The target is a DUF3892 domain-containing protein from Clostridium: MIGGNNNFGKDIVALVKDGKGAVTGYKLNNGELLTKEQAIERAAEGEINNVVIGTAQNGEQYLHGIPEKTGGIDLQTLPTVKQNSFE

The starting design was a 76-residue minibinder: HHKSASELRRERRVNNNMKKLAKLIAYLADGNDDEEYIPIARNLLRTVEADASDSQRRRVRRLRNEFYAVLRRLAQ

The site ran from the end of a target helix (A44, E45), through a loop (G46, I48), across a strand surface (V51 to G54, Y62, H64) and into another loop (I66 to T70). The binder's first helix lay along it, from R13 beside the target helix to Y27 at the far loop, while its second helix faced the strands with E36, Y37 and I40.

The structures were modeled, so read every effect on binding as a prediction, not a measurement. Each variant was compared with the reference, meaning the best design up to that point.

## Variant 1: R9->M, N32->L, E36->N, Y37->K

Together, these four substitutions were a predicted regression from the starting design. N32 had hydrogen bonded to target K69, E36 to target Y62 and H64, and Y37 to target H64 and the G65 backbone, while R9 had no steady partner. The variant could not be placed reliably, and no single change can take the blame.

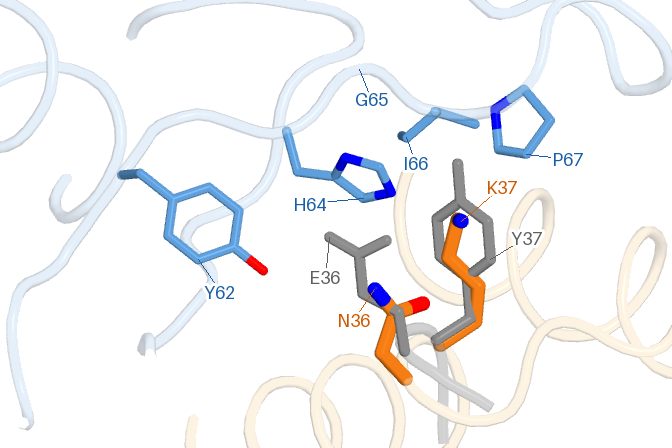
Y37->K and E36->N near target Y62, H64 and P67, with old side chains in gray, new ones in orange and target residues in blue. The close-ups each come from a single predicted structure, whose polar contacts are dashed; the text follows the consensus of the predictions, so the two can differ.

## Variant 2: L44->R

L44->R made a far worse binder, by prediction. The leucine had only grazed target V52, yet with arginine there was no dependable binding position. A long, charged side chain may be hard to accommodate beside that hydrophobic surface, or may disturb the binder's own packing.

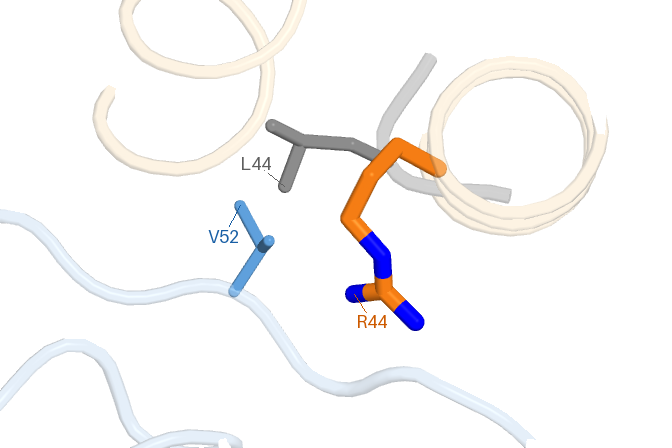
L44->R beside target V52.

## Variant 3: E36->D

In the models, E36->D appeared to be neutral. Aspartate, one carbon shorter, gave up the hydrogen bonds to target Y62 and H64 and only brushed the histidine. Those bonds apparently added little, perhaps because water can satisfy exposed polar groups about as well.

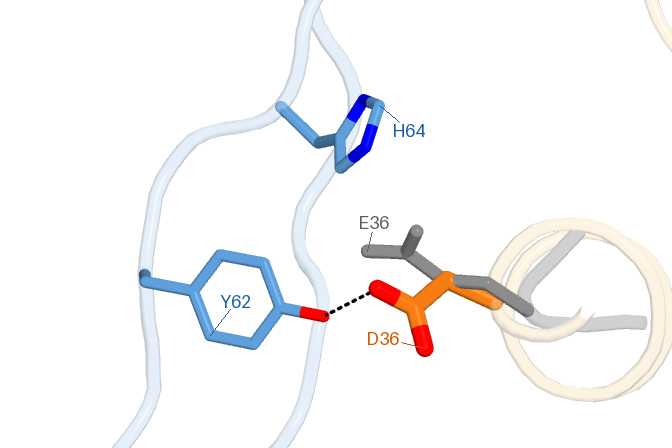
E36->D beside target Y62 and H64.

## Variant 4: N32->W

N32->W brought no clear change in predicted binding. This loop residue traded a hydrogen bond to target K69 for packing against it, something the long carbon stem of a lysine readily allows.

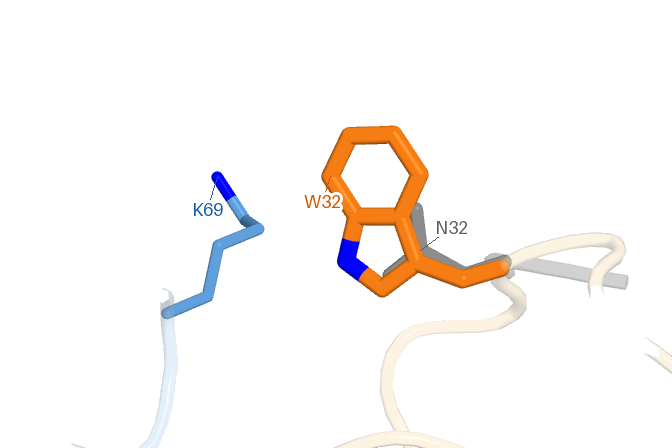
N32->W beside target K69.

## Variant 5: R13->K, N16->E, K20->H, Y27->Q

This set was predicted to give a much worse binder. In the reference, R13 formed a salt bridge with target E45, N16 and K20 hydrogen bonded to the target backbone, and Y27 rested on target P67, K69 and T70. With so much of the first helix's binding face altered, no convincing complex emerged.

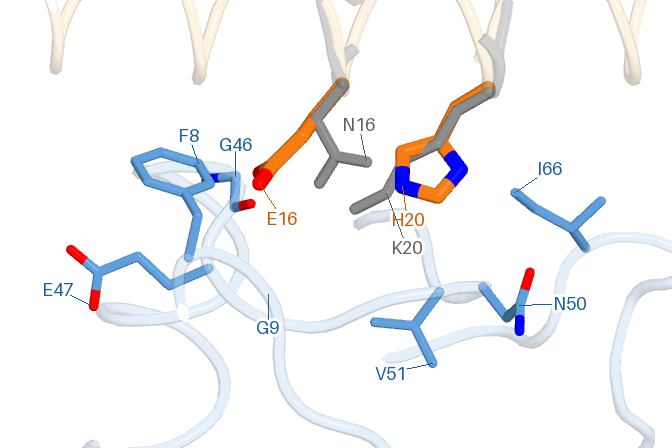
K20->H and N16->E overlaid on the reference pose, near target G46, V51 and I66.

## Variant 6: K20->T

K20->T appeared to compromise modeled binding. Lysine had done two jobs, hydrogen bonding to the backbone of target I48 and V51 while lying against V51, V52 and I66. Threonine, probably too short for either, just skimmed the surface. A new salt bridge between binder R9 and target E47 did not make up the difference.

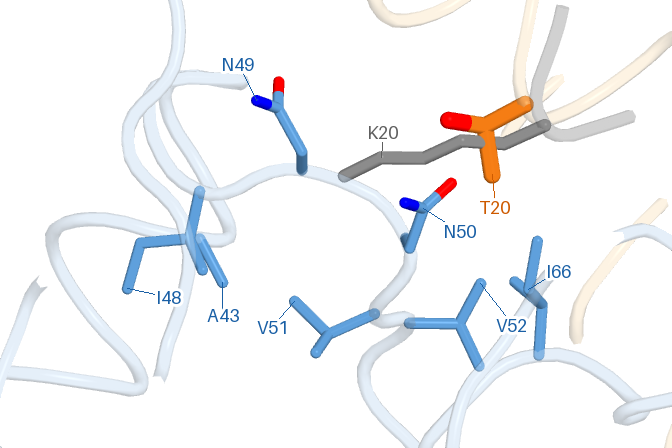
K20->T among target I48, V51, V52 and I66.

## Variant 7: N17->H

N17->H was a predicted improvement and became the reference. Asparagine had made no lasting contact, whereas histidine leaned on target A44 and hydrogen bonded to its backbone. The larger ring plausibly closed a gap, outweighing the loss of binder N16's bond to target G46 and binder L24's contact with target I66.

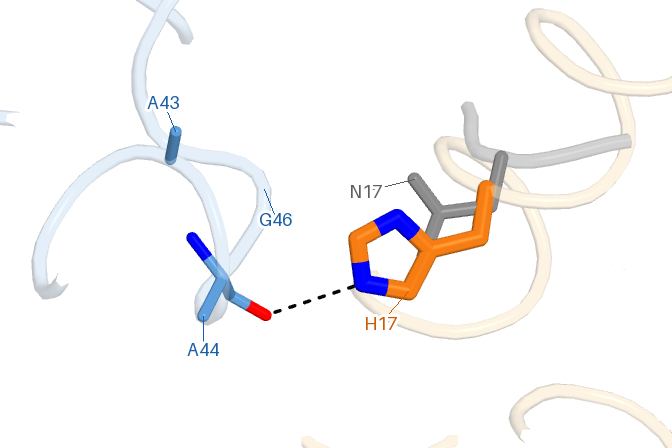
N17->H near target A43, A44 and G46.

## Variant 8: K23->A

K23->A was probably a neutral change, according to the prediction. Alanine kept the contact with target I66 but lost T70, and binder N16 regained its bond to the target G46 backbone. Neither the length nor the positive charge of this lysine seemed essential.

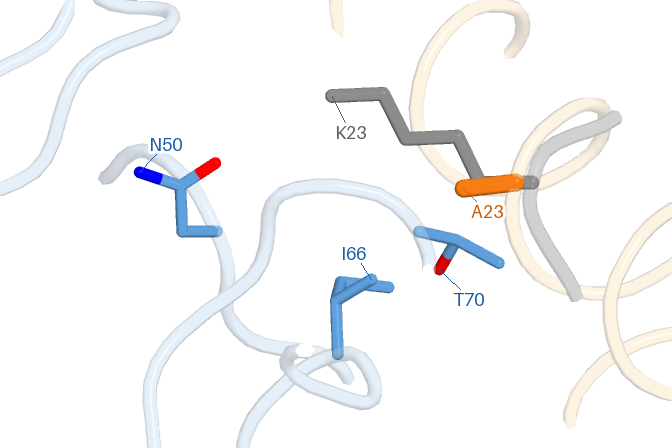
K23->A near target I66 and T70.

## Variant 9: N32->G

N32->G appeared to boost computed binding and was carried forward alongside H17. The contacts do not explain why: the hydrogen bond to target K69 disappeared, as did binder Y27's contact with target T70. Glycine permits unusual backbone angles, so it may have eased the loop between the helices.

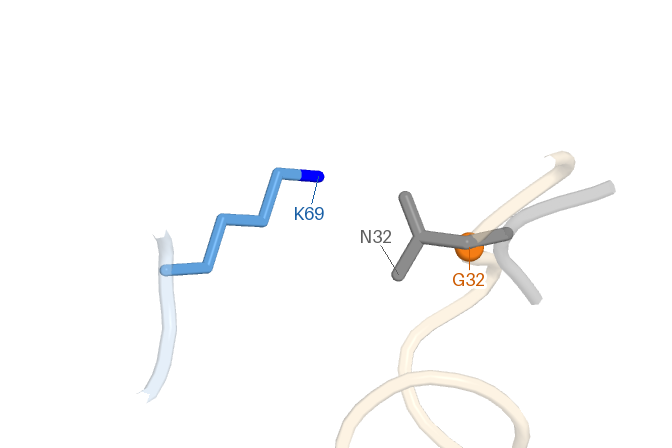
N32->G beside target K69.

## Variant 10: R12->L, R13->E, D34->E, Y37->Q

This combination was a large predicted step back, with no trustworthy placement on the target. R12 had touched target F8, Y37 had covered target H64 and P67, and D34 had only a glancing contact. R13->E put a negative charge where arginine had paired with target E45, so repulsion is one possible contributor.

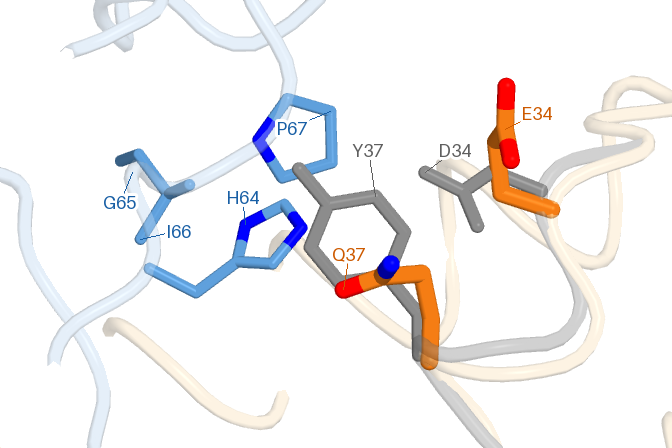
Y37->Q and D34->E overlaid on the reference pose, near target H64 and P67.

## Variant 11: S6->A

S6->A was expected to bind about as well as the reference. The position sat early in the first helix, where neither side chain engaged the target.

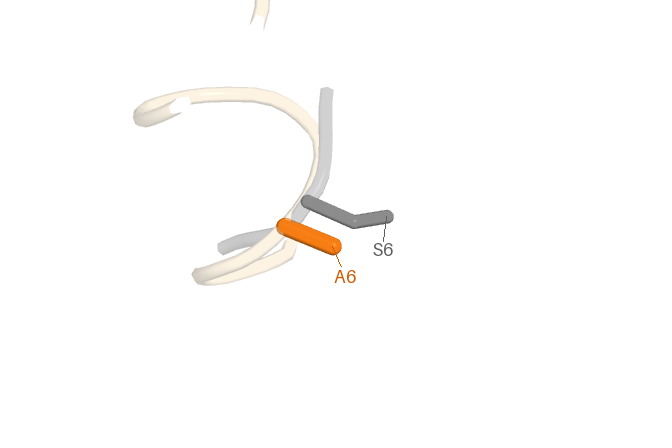
S6->A, with no target residue close enough to draw.

## Variant 12: E11->R, K23->G, D33->G, Y37->I

In the models, these substitutions appeared to weaken binding. I37 lost tyrosine's hydrogen bonds and scarcely reached target H64, G23 lost target I66, and binder L24 came away from target P67. Positions 11 and 33 had no steady contacts before or after. Glycine may also have loosened the first helix, though the effects cannot be separated.

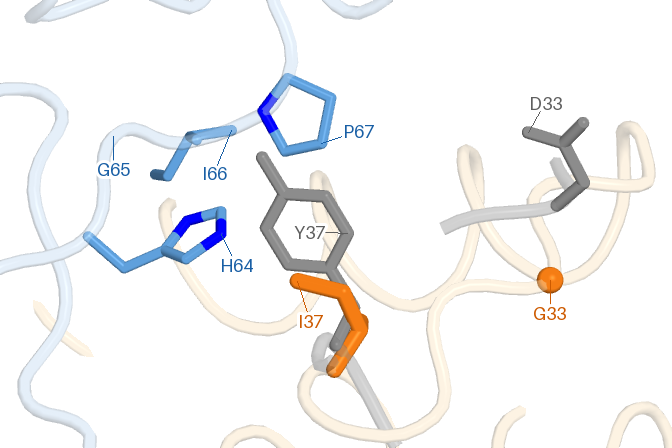
Y37->I and D33->G near target H64, G65 and P67.

## Variant 13: K3->P, G32->N, Y37->I, V70->A

These four were a computed improvement on the reference, and all were kept. This time I37 sat against target H64 and P67, a reasonable match between a hydrophobic side chain and two rings. The restored N32 again bonded to target K69, while P3 and A70 stayed out of the interface.

Binder L24 gained target V52 and lost P67, and binder I40 gained target I53, suggesting a closer fit on the strands. No one substitution earns the credit, and Y37->I had now featured in both a loss and a gain.

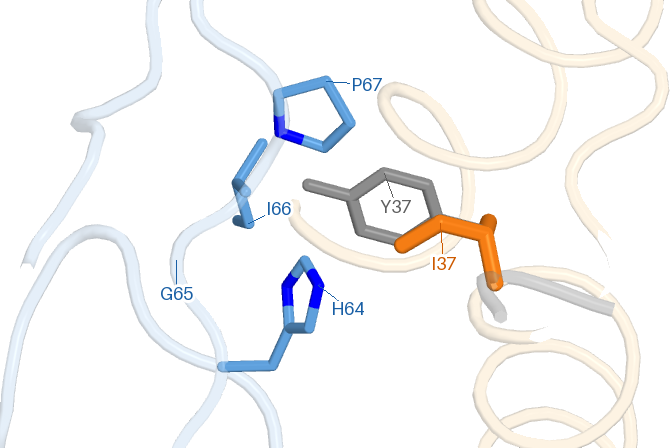
Y37->I near target H64 and P67.

## Variant 14: R13->L

By prediction, R13->L was probably neutral. Leucine still lay against target E45 without the salt bridge, which suggests that the charge pairing was dispensable. Binder H17 also lost its hold on target A44, and binder K20 its packing with target V51, at no clear net cost.

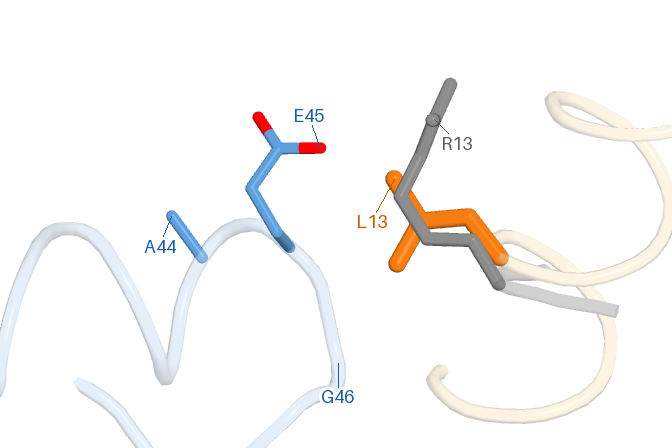
R13->L near target A44, E45 and G46.

## Variant 15: L24->S, Y27->H, I40->W, L44->H

This group appeared to damage modeled binding severely. L24 had covered target V52 and I66, Y27 target P67 and K69, and I40 target V52 to G54 and H64, with L44 at the margin. No reliable arrangement remained. Making this patch more polar while adding a bulky tryptophan likely spoiled the hydrophobic fit.

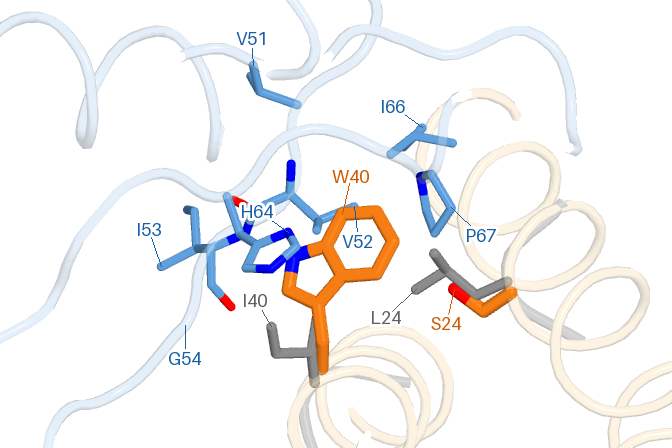
I40->W and L24->S overlaid on the reference pose, near target V52, G54, H64 and I66.

## Variant 16: N16->H

N16->H left predicted binding level with the reference. Histidine stayed against target G46 and added hydrogen bonds to the backbone of G46 and I48. The contacts alone do not explain why this brought no benefit, though the new bonds may only have repaid the cost of shedding water.

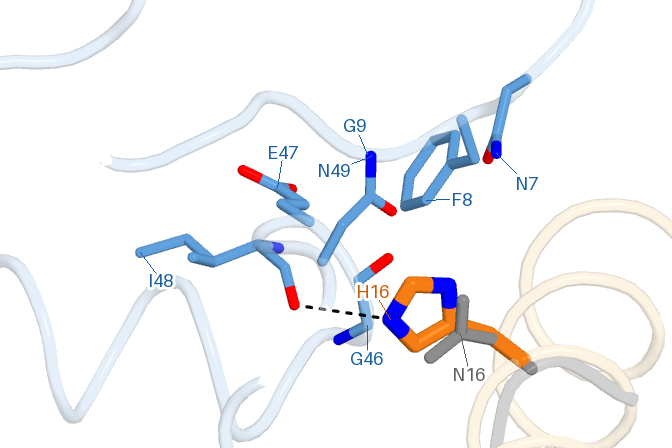
N16->H near target F8, G46 and I48.

## Variant 17: Y68->E

Y68->E was computed to be roughly neutral. Swapping an aromatic ring for an acid is a big chemical change, but this third-helix position made no steady target contact with either.

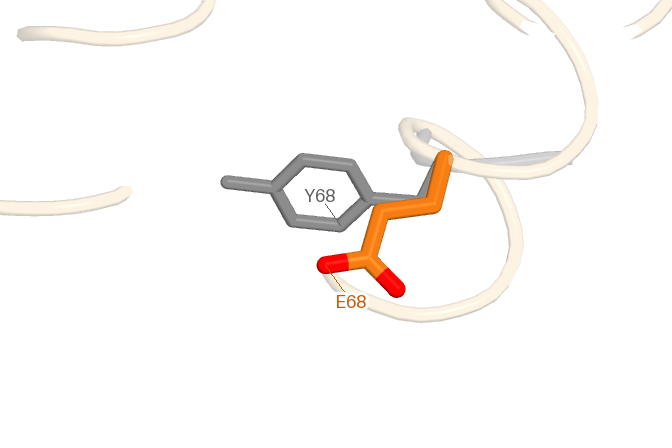
Y68->E, with no target residue near enough to show.

## Variant 18: K23->E

K23->E appeared to reduce predicted binding. Glutamate kept target I66 and lost T70, just as alanine had without penalty in an earlier reference. The lost contact is therefore an unlikely explanation, and a negative charge may simply be unwelcome here.

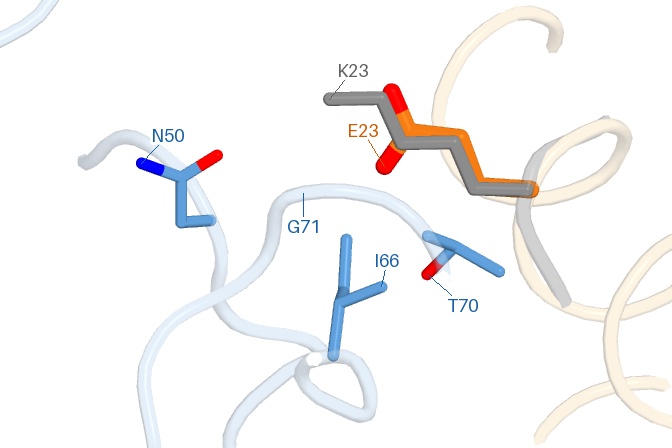
K23->E near target N50, I66 and T70.

## Variant 19: R13->F, Y27->L, N32->K, I40->V

These substitutions were a steep predicted regression, leaving the binder's placement uncertain. They removed the salt bridge to target E45 and the aromatic ring over target P67, put a positive charge by target K69, and shortened the side chain over the strands. Positions 13 and 32 had tolerated other single changes, which casts suspicion on 27 and 40 without isolating either.

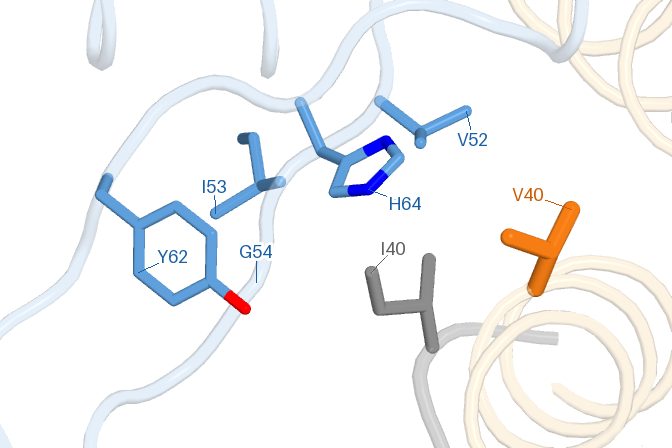
I40->V overlaid on the reference pose, near target V52, I53, G54 and H64.

## The final design

Variant 13 was the best overall, predicted to bind far better than the start. It differed by K3->P, N17->H, Y37->I and V70->A, since position 32 had returned to asparagine.

Its sequence: HHPSASELRRERRVNNHMKKLAKLIAYLADGNDDEEIIPIARNLLRTVEADASDSQRRRVRRLRNEFYAALRRLAQ

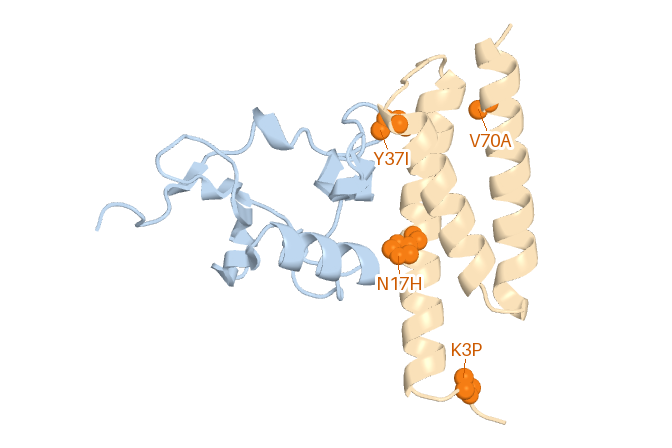
The whole final complex, with the target in pale blue, the binder in pale orange and side chains that differ from the start as orange spheres.

## What this target wants

The predictions favor hydrophobic cover over the target's strands and neighboring loop, especially V52, H64, I66 and P67. Binder L24, Y27, I37 and I40 supplied it, although these positions were only changed in groups. Single substitutions support two more choices: lysine at binder position 20, long enough to combine packing with backbone hydrogen bonds, and histidine at 17, reaching target A44.

There was more freedom elsewhere on the binder, with leucine tolerated at 13, histidine at 16, alanine at 23 and aspartate at 36. Loop position 32 accepted tryptophan and, as a single change, favored glycine. The models argue against threonine at 20, glutamate at 23, arginine at 44, and replacing several of the main contact residues at once.